# Mutating a minibinder against an enterococcal WxL protein

The target was a WxL domain-containing protein from Enterococcus, or possibly one domain of it. Its site combined a largely hydrophobic N-terminal helix, the loop that follows, and several β-strands.

Target sequence: MKKLMKVALLGITLLTVPSVTYAATYLSAFSLSLPGANTSVSTGLGQTKETSGANGQILVTVSKQKFDARQTDEQGNSGDWRRQISKGDTAGLPGNSNQLKGDKMKLTISSNWNATTDSKNGSWKSN

The binder was a 77-residue miniprotein with three helices.

Starting sequence: DEEDEVERLLEKFAREIQEEAESEEMKQMFKEMFENSMKTIMKESKDEKEMVKEIKELIKAMSNAFNQFVEEQKKNQ

All structures and binding outcomes here were computed by a prediction model, and none was measured in an assay. Each mutant was built on and compared with the reference, meaning the best design up to that point. Mutations always refer to the binder.

## A65M

A65M appeared favorable to predicted binding. In helix 3, alanine had reached only target L59, whereas methionine also met target V60, T61 and G88. The longer, flexible side chain probably filled spare room over the strands. This mutant became the reference.

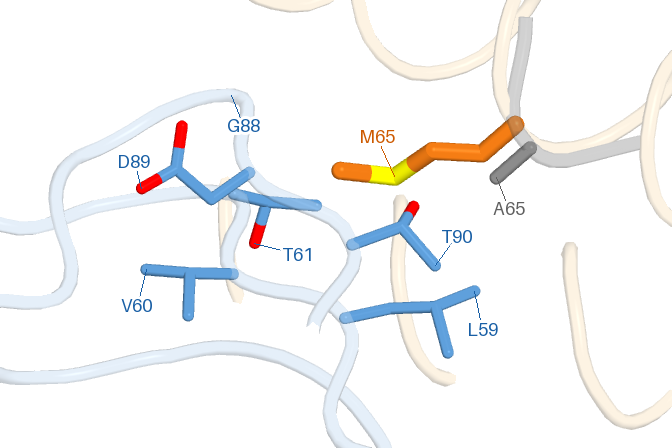
A65M beside target L59, V60, T61 and G88, with the old side chain in gray, the new one in orange and target residues in blue. Here and below, any dashes link polar atoms that lie close in one sampled model; the text goes by what most predictions agree on, which may be fewer bonds.

## K31R + I41V

The modelled grip of K31R + I41V was about as tight as before. In helix 2, arginine kept lysine's contact with target L15 but lost target T16, and the shorter valine only grazed target V62. These conservative mutations thinned the contacts at no evident cost. The reference stayed.

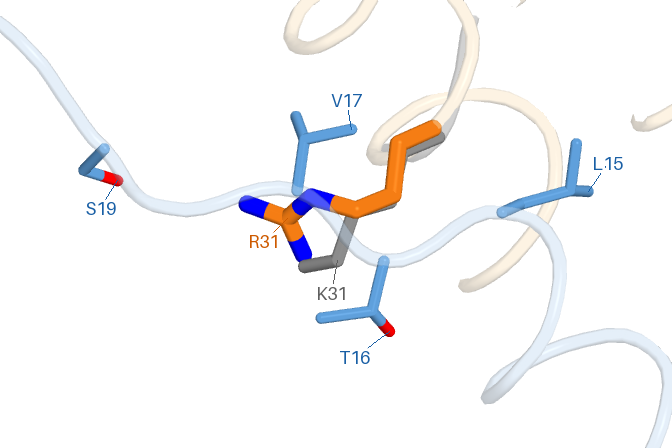
K31R near target L15, T16 and V17.

## I41M + E50K

The model estimated that I41M + E50K greatly diminished binding. Methionine met target V62 as isoleucine had, and helix 3 position 50 had no lasting target contact with either charge. Binder E54 lost its salt bridge to target K87, while binder E44 gained one to target K64. These contacts did not explain so large a drop, and both mutations were discarded.

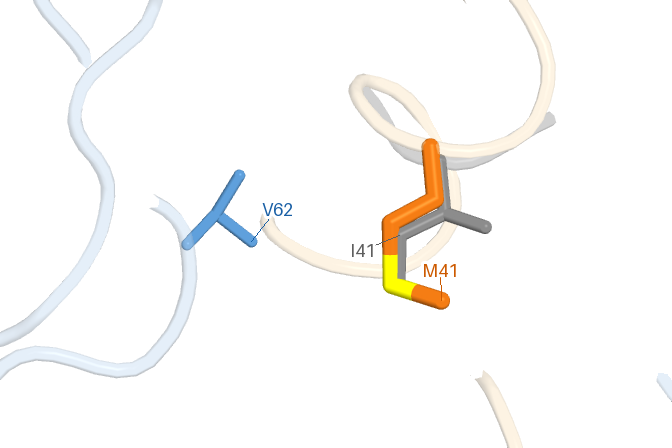
I41M beside target V62.

## F34K

F34K was predicted to bind less tightly than the reference. The helix 2 phenylalanine had lain against target G11 and L15; lysine kept only G11. Binder A14, I17 and Q18 also lost contacts with target L14 and L15. A charged group probably suited this greasy patch poorly, so phenylalanine was retained.

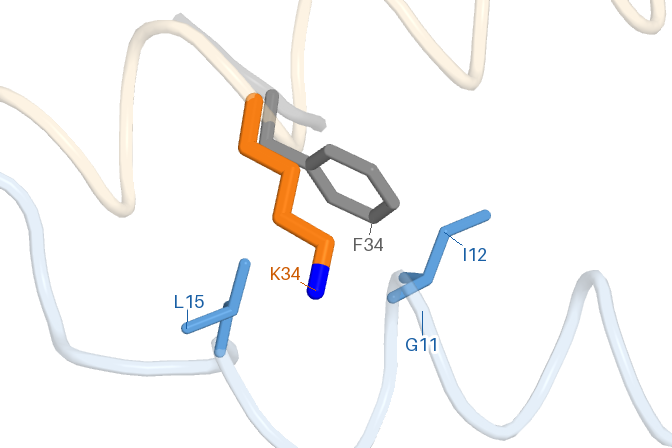
F34K facing target G11, I12 and L15.

## E11K + E25A

Following E11K + E25A, predicted binding was about as strong as before. In helix 1, glutamate had rested against target L10, while lysine merely brushed target L10 and L14. In helix 2, alanine met target Y22, replacing faint contacts with target V20 and A23. Neither glutamate seemed essential, but the pair was not adopted.

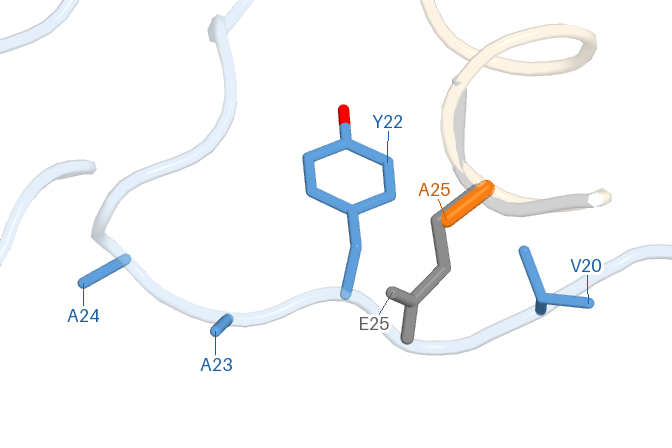
E25A near target V20, Y22 and A23.

## N36L + N64R

Against the reference, N36L + N64R was computed to bind more strongly. Leucine in helix 2 preserved the backbone hydrogen bond to target N121 and added contact with target S31. In helix 3, where asparagine had lacked a regular partner, the longer arginine hydrogen-bonded to the backbone of target G88. Either addition could have helped, and both were carried forward.

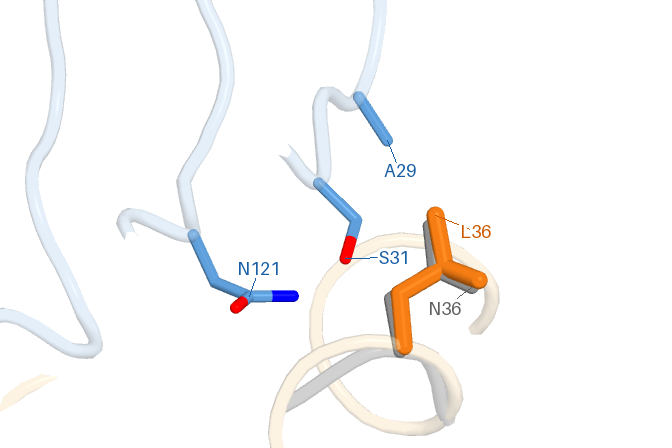
N36L beside target A29, S31 and N121.

## M29N

M29N seemed inconsequential for predicted binding. The helix 2 methionine had leaned on target Y26 and L27. Asparagine lost Y26 but stayed against L27 and hydrogen-bonded to its backbone, perhaps an even trade of nonpolar for polar contact. The reference kept methionine.

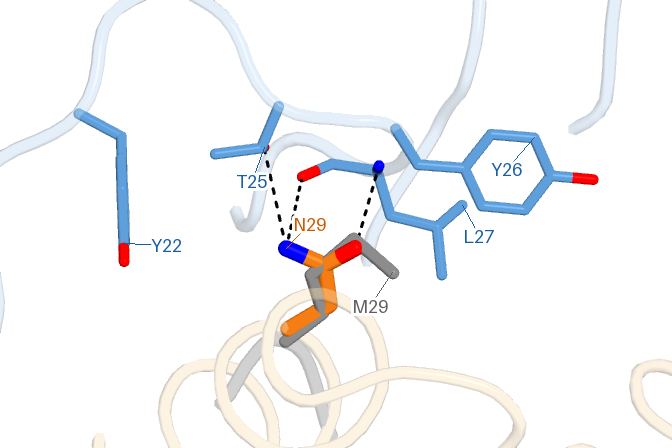
M29N next to target Y26 and L27.

## E32K + M38A

With E32K + M38A, the predicted grip was neither tighter nor looser. Both sites lay in helix 2. Lysine touched target A29 as glutamate had, while alanine gave up methionine's contact with target A8. That contact apparently mattered little in this combination. The mutant was set aside.

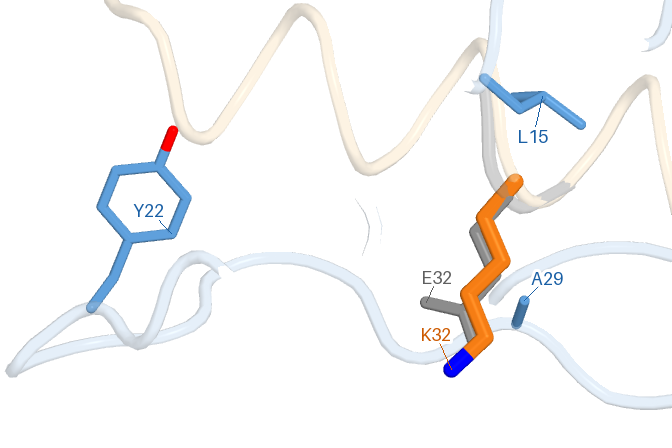
E32K near target Y22 and A29.

## M38A + F69Q

By the model's estimate, M38A + F69Q boosted binding. Alanine again lost target A8. In helix 3, phenylalanine had touched target L27 and K125; glutamine kept L27 and hydrogen-bonded to target Q57. Binder E25 and M26 also gained contacts with target A23 and Y26, respectively.

Since M38A had brought no gain alongside E32K, an amide suited to this partly polar surface was the likelier cause, though F69Q was never tested alone. Both mutations entered the reference.

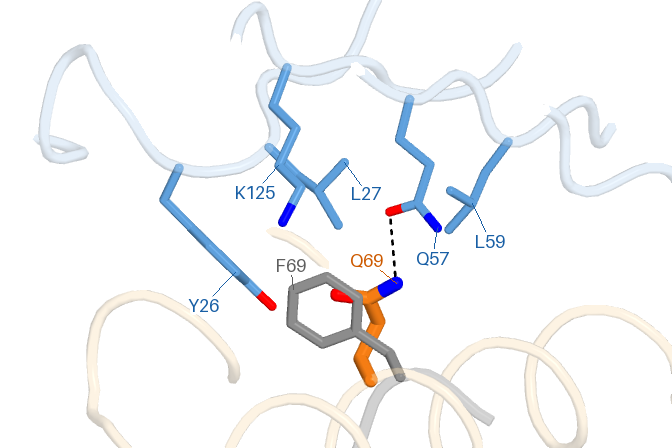
F69Q among target L27, Q57 and K125.

## E32K + S63T

E32K + S63T was expected to bind about as tightly as the reference. Lysine kept target A29 but lost the hydrogen bond that glutamate now made to target Y22. Neither serine nor threonine at helix 3 position 63 engaged the target consistently. The lost bond looked dispensable, and the reference stood.

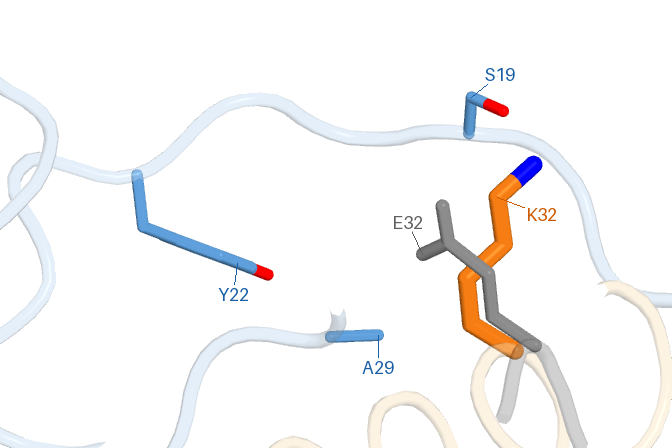
E32K beside target S19, Y22 and A29.

## E25K + I41E

After E25K + I41E, predicted binding was far weaker. Binder E25 had hydrogen-bonded to the backbone of target A23, and binder I41 had rested on target V62. The model could not place the mutant reliably, so its contacts were unknown. A carboxylate facing nonpolar valine was a plausible penalty, but the charge reversal at position 25 could also have contributed. Neither mutation was kept.

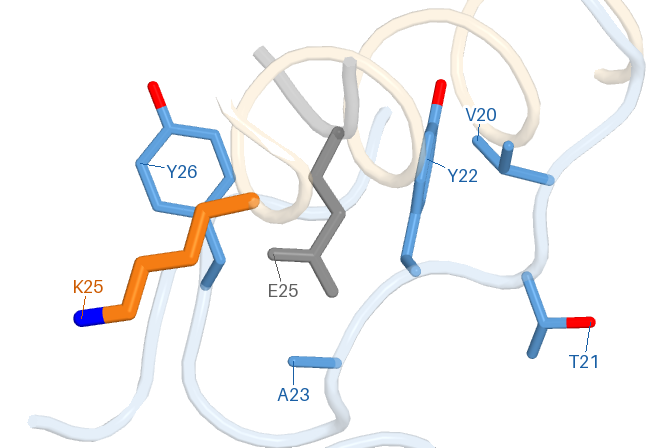
E25K near target Y22, A23 and Y26, with the mutant laid onto the reference's pose.

## E25Q + M29N

E25Q + M29N and the reference came out equivalent in predicted binding. Glutamine lost target A23 and only skimmed target Y22. Asparagine gave up target Y26 but hydrogen-bonded to target S123 and the backbone of target L27, which may have compensated. The reference was unchanged.

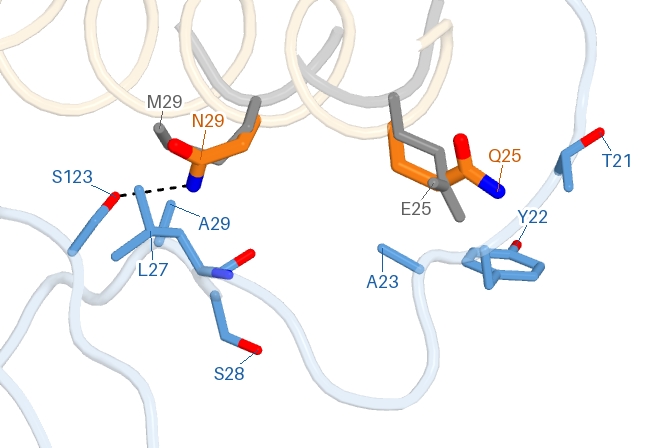
M29N and E25Q near target Y22, A23, L27 and S123.

## E3D + Q73R

In the model, E3D + Q73R appeared to make no difference to binding. Aspartate in helix 1 touched target K3 as glutamate had, and arginine in helix 3 was as marginal against target Y26 as glutamine. Both sites lay near the binder's ends, with largely unaltered contacts. The pair was dropped.

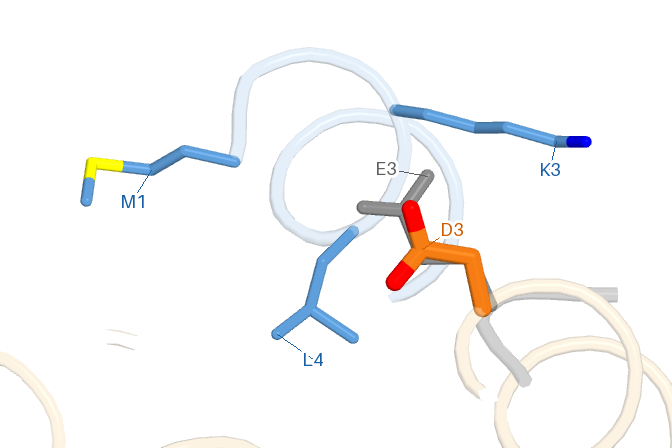
E3D beside target M1, K3 and L4.

## E25Q

On its own, E25Q left the computed grip about the same. Glutamine exchanged the contact and backbone hydrogen bond with target A23 for contacts with target Y22 and Y26. This suggested that the loop did not need a negative charge here. Glutamate remained in the reference.

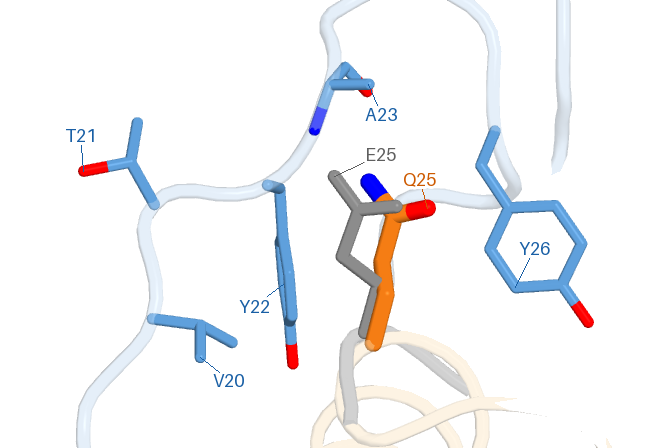
E25Q near target Y22, A23 and Y26.

## M29F + R64K

The model estimated that M29F + R64K sharply reduced binding. Phenylalanine kept target L27 and S123 but met target Y22 instead of Y26, and binder E25 and M26 lost their loop contacts. Lysine lost arginine's by now faint contact with target G88. The rigid ring may have unsettled the loop, though R64K could not be cleared of blame. Both were rejected.

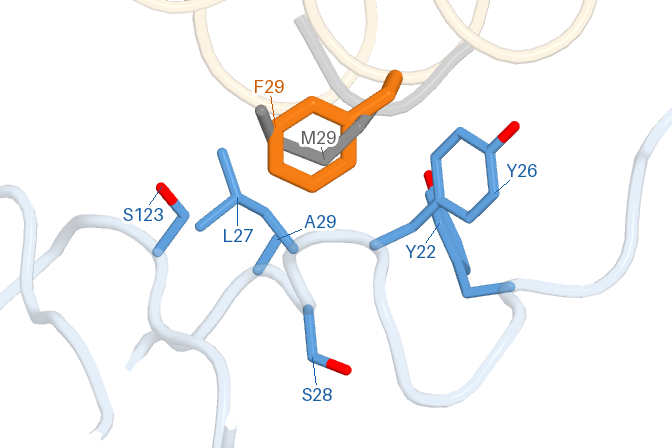
M29F among target Y22, Y26, L27 and S123.

## E3L + E11T

The E3L + E11T mutant was predicted to hold the target about as tightly as the reference. Leucine kept target K3 and added target V7, while threonine lost glutamate's contact with target L14. The gain and loss in helix 1 may have cancelled, or both may have been minor. Neither mutation was carried forward.

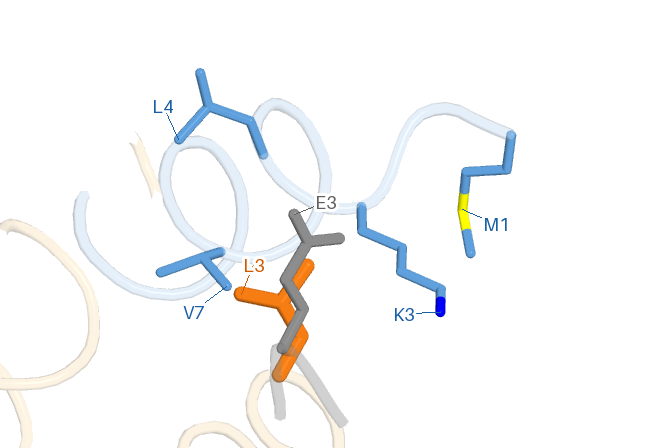
E3L beside target K3, L4 and V7.

## E25Q + E32K

Following E25Q + E32K, modelled binding was essentially unchanged. Glutamine touched target Y22 and Y26 and this time preserved the hydrogen bond to the backbone of target A23. Lysine stayed on target A29 without bonding to target Y22. Neither negative charge appeared necessary, and the reference was retained.

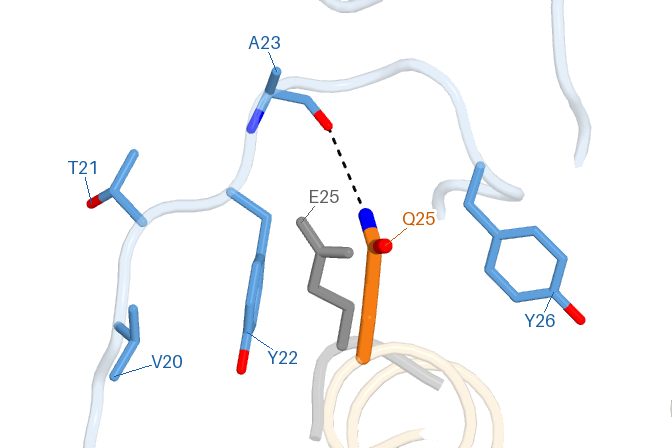
E25Q alongside target V20, Y22, A23 and Y26.

## M29A + E32F

Compared with the reference, M29A + E32F was predicted to bind equally well. Alanine kept only target Y26, and phenylalanine met target A29 without glutamate's hydrogen bond to target Y22. The binder shifted, and its F30 reached target L27, perhaps replacing the contact methionine had supplied. The pair was not adopted.

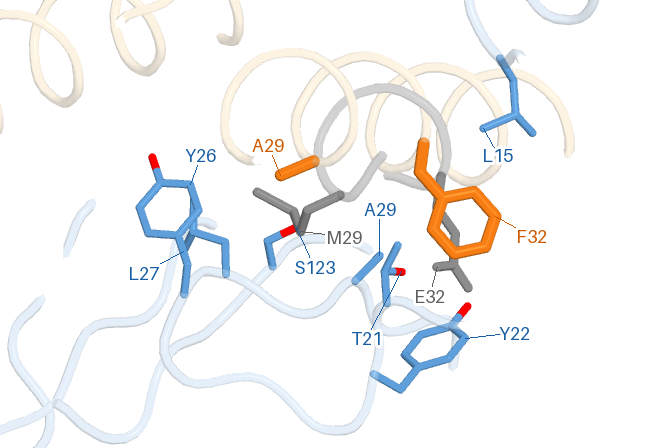
M29A and E32F near target Y22, Y26, L27 and A29.

## The resulting design

The best design was A65M + N36L + N64R + M38A + F69Q. Its predicted binding was far better than that of the starting design, and its interface was modelled with confidence.

Final sequence: DEEDEVERLLEKFAREIQEEAESEEMKQMFKEMFELSAKTIMKESKDEKEMVKEIKELIKAMSRMFNQQVEEQKKNQ

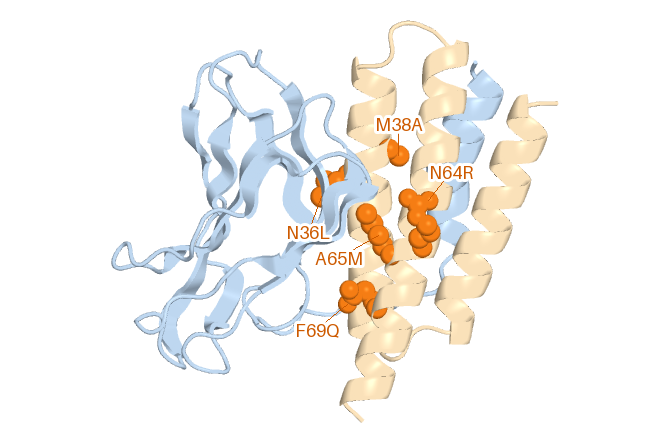
The final complex, with the target in pale blue, the binder in pale orange and the mutated side chains as orange spheres.

## What this target wants from a binder

The predictions favored nonpolar side chains against the target's N-terminal helix. Binder L10, A14, I17 and F34 covered the stretch from target V7 to L15, and binder M51 and V52 met target L4. Lysine at binder position 34 was unfavorable even alone.

Over the strands, the clearest preference was for a long hydrophobic side chain at binder position 65, where methionine reached target L59, T61 and G88. Binder L36 with R64, and Q69 with A38, were favored as pairs, suggesting value in added packing and in polar groups within reach of a hydrogen-bond partner. Untested contacts also persisted: binder M33 and L58 against target T61, binder S37 and T40 bonding to target T61 and N121, and binder E54 and E57 pairing with target K87.

Binder position 41, facing target V62, appeared to suit a branched hydrophobe, isoleucine or valine, and position 29 accepted methionine, asparagine or alanine. The combinations to avoid were I41M + E50K, E25K + I41E and M29F + R64K, although none was traced to a single mutation. Binder positions 3, 11 and 32 tolerated varied chemistry, as position 25 did alanine and glutamine, but those changes offered no predicted gain.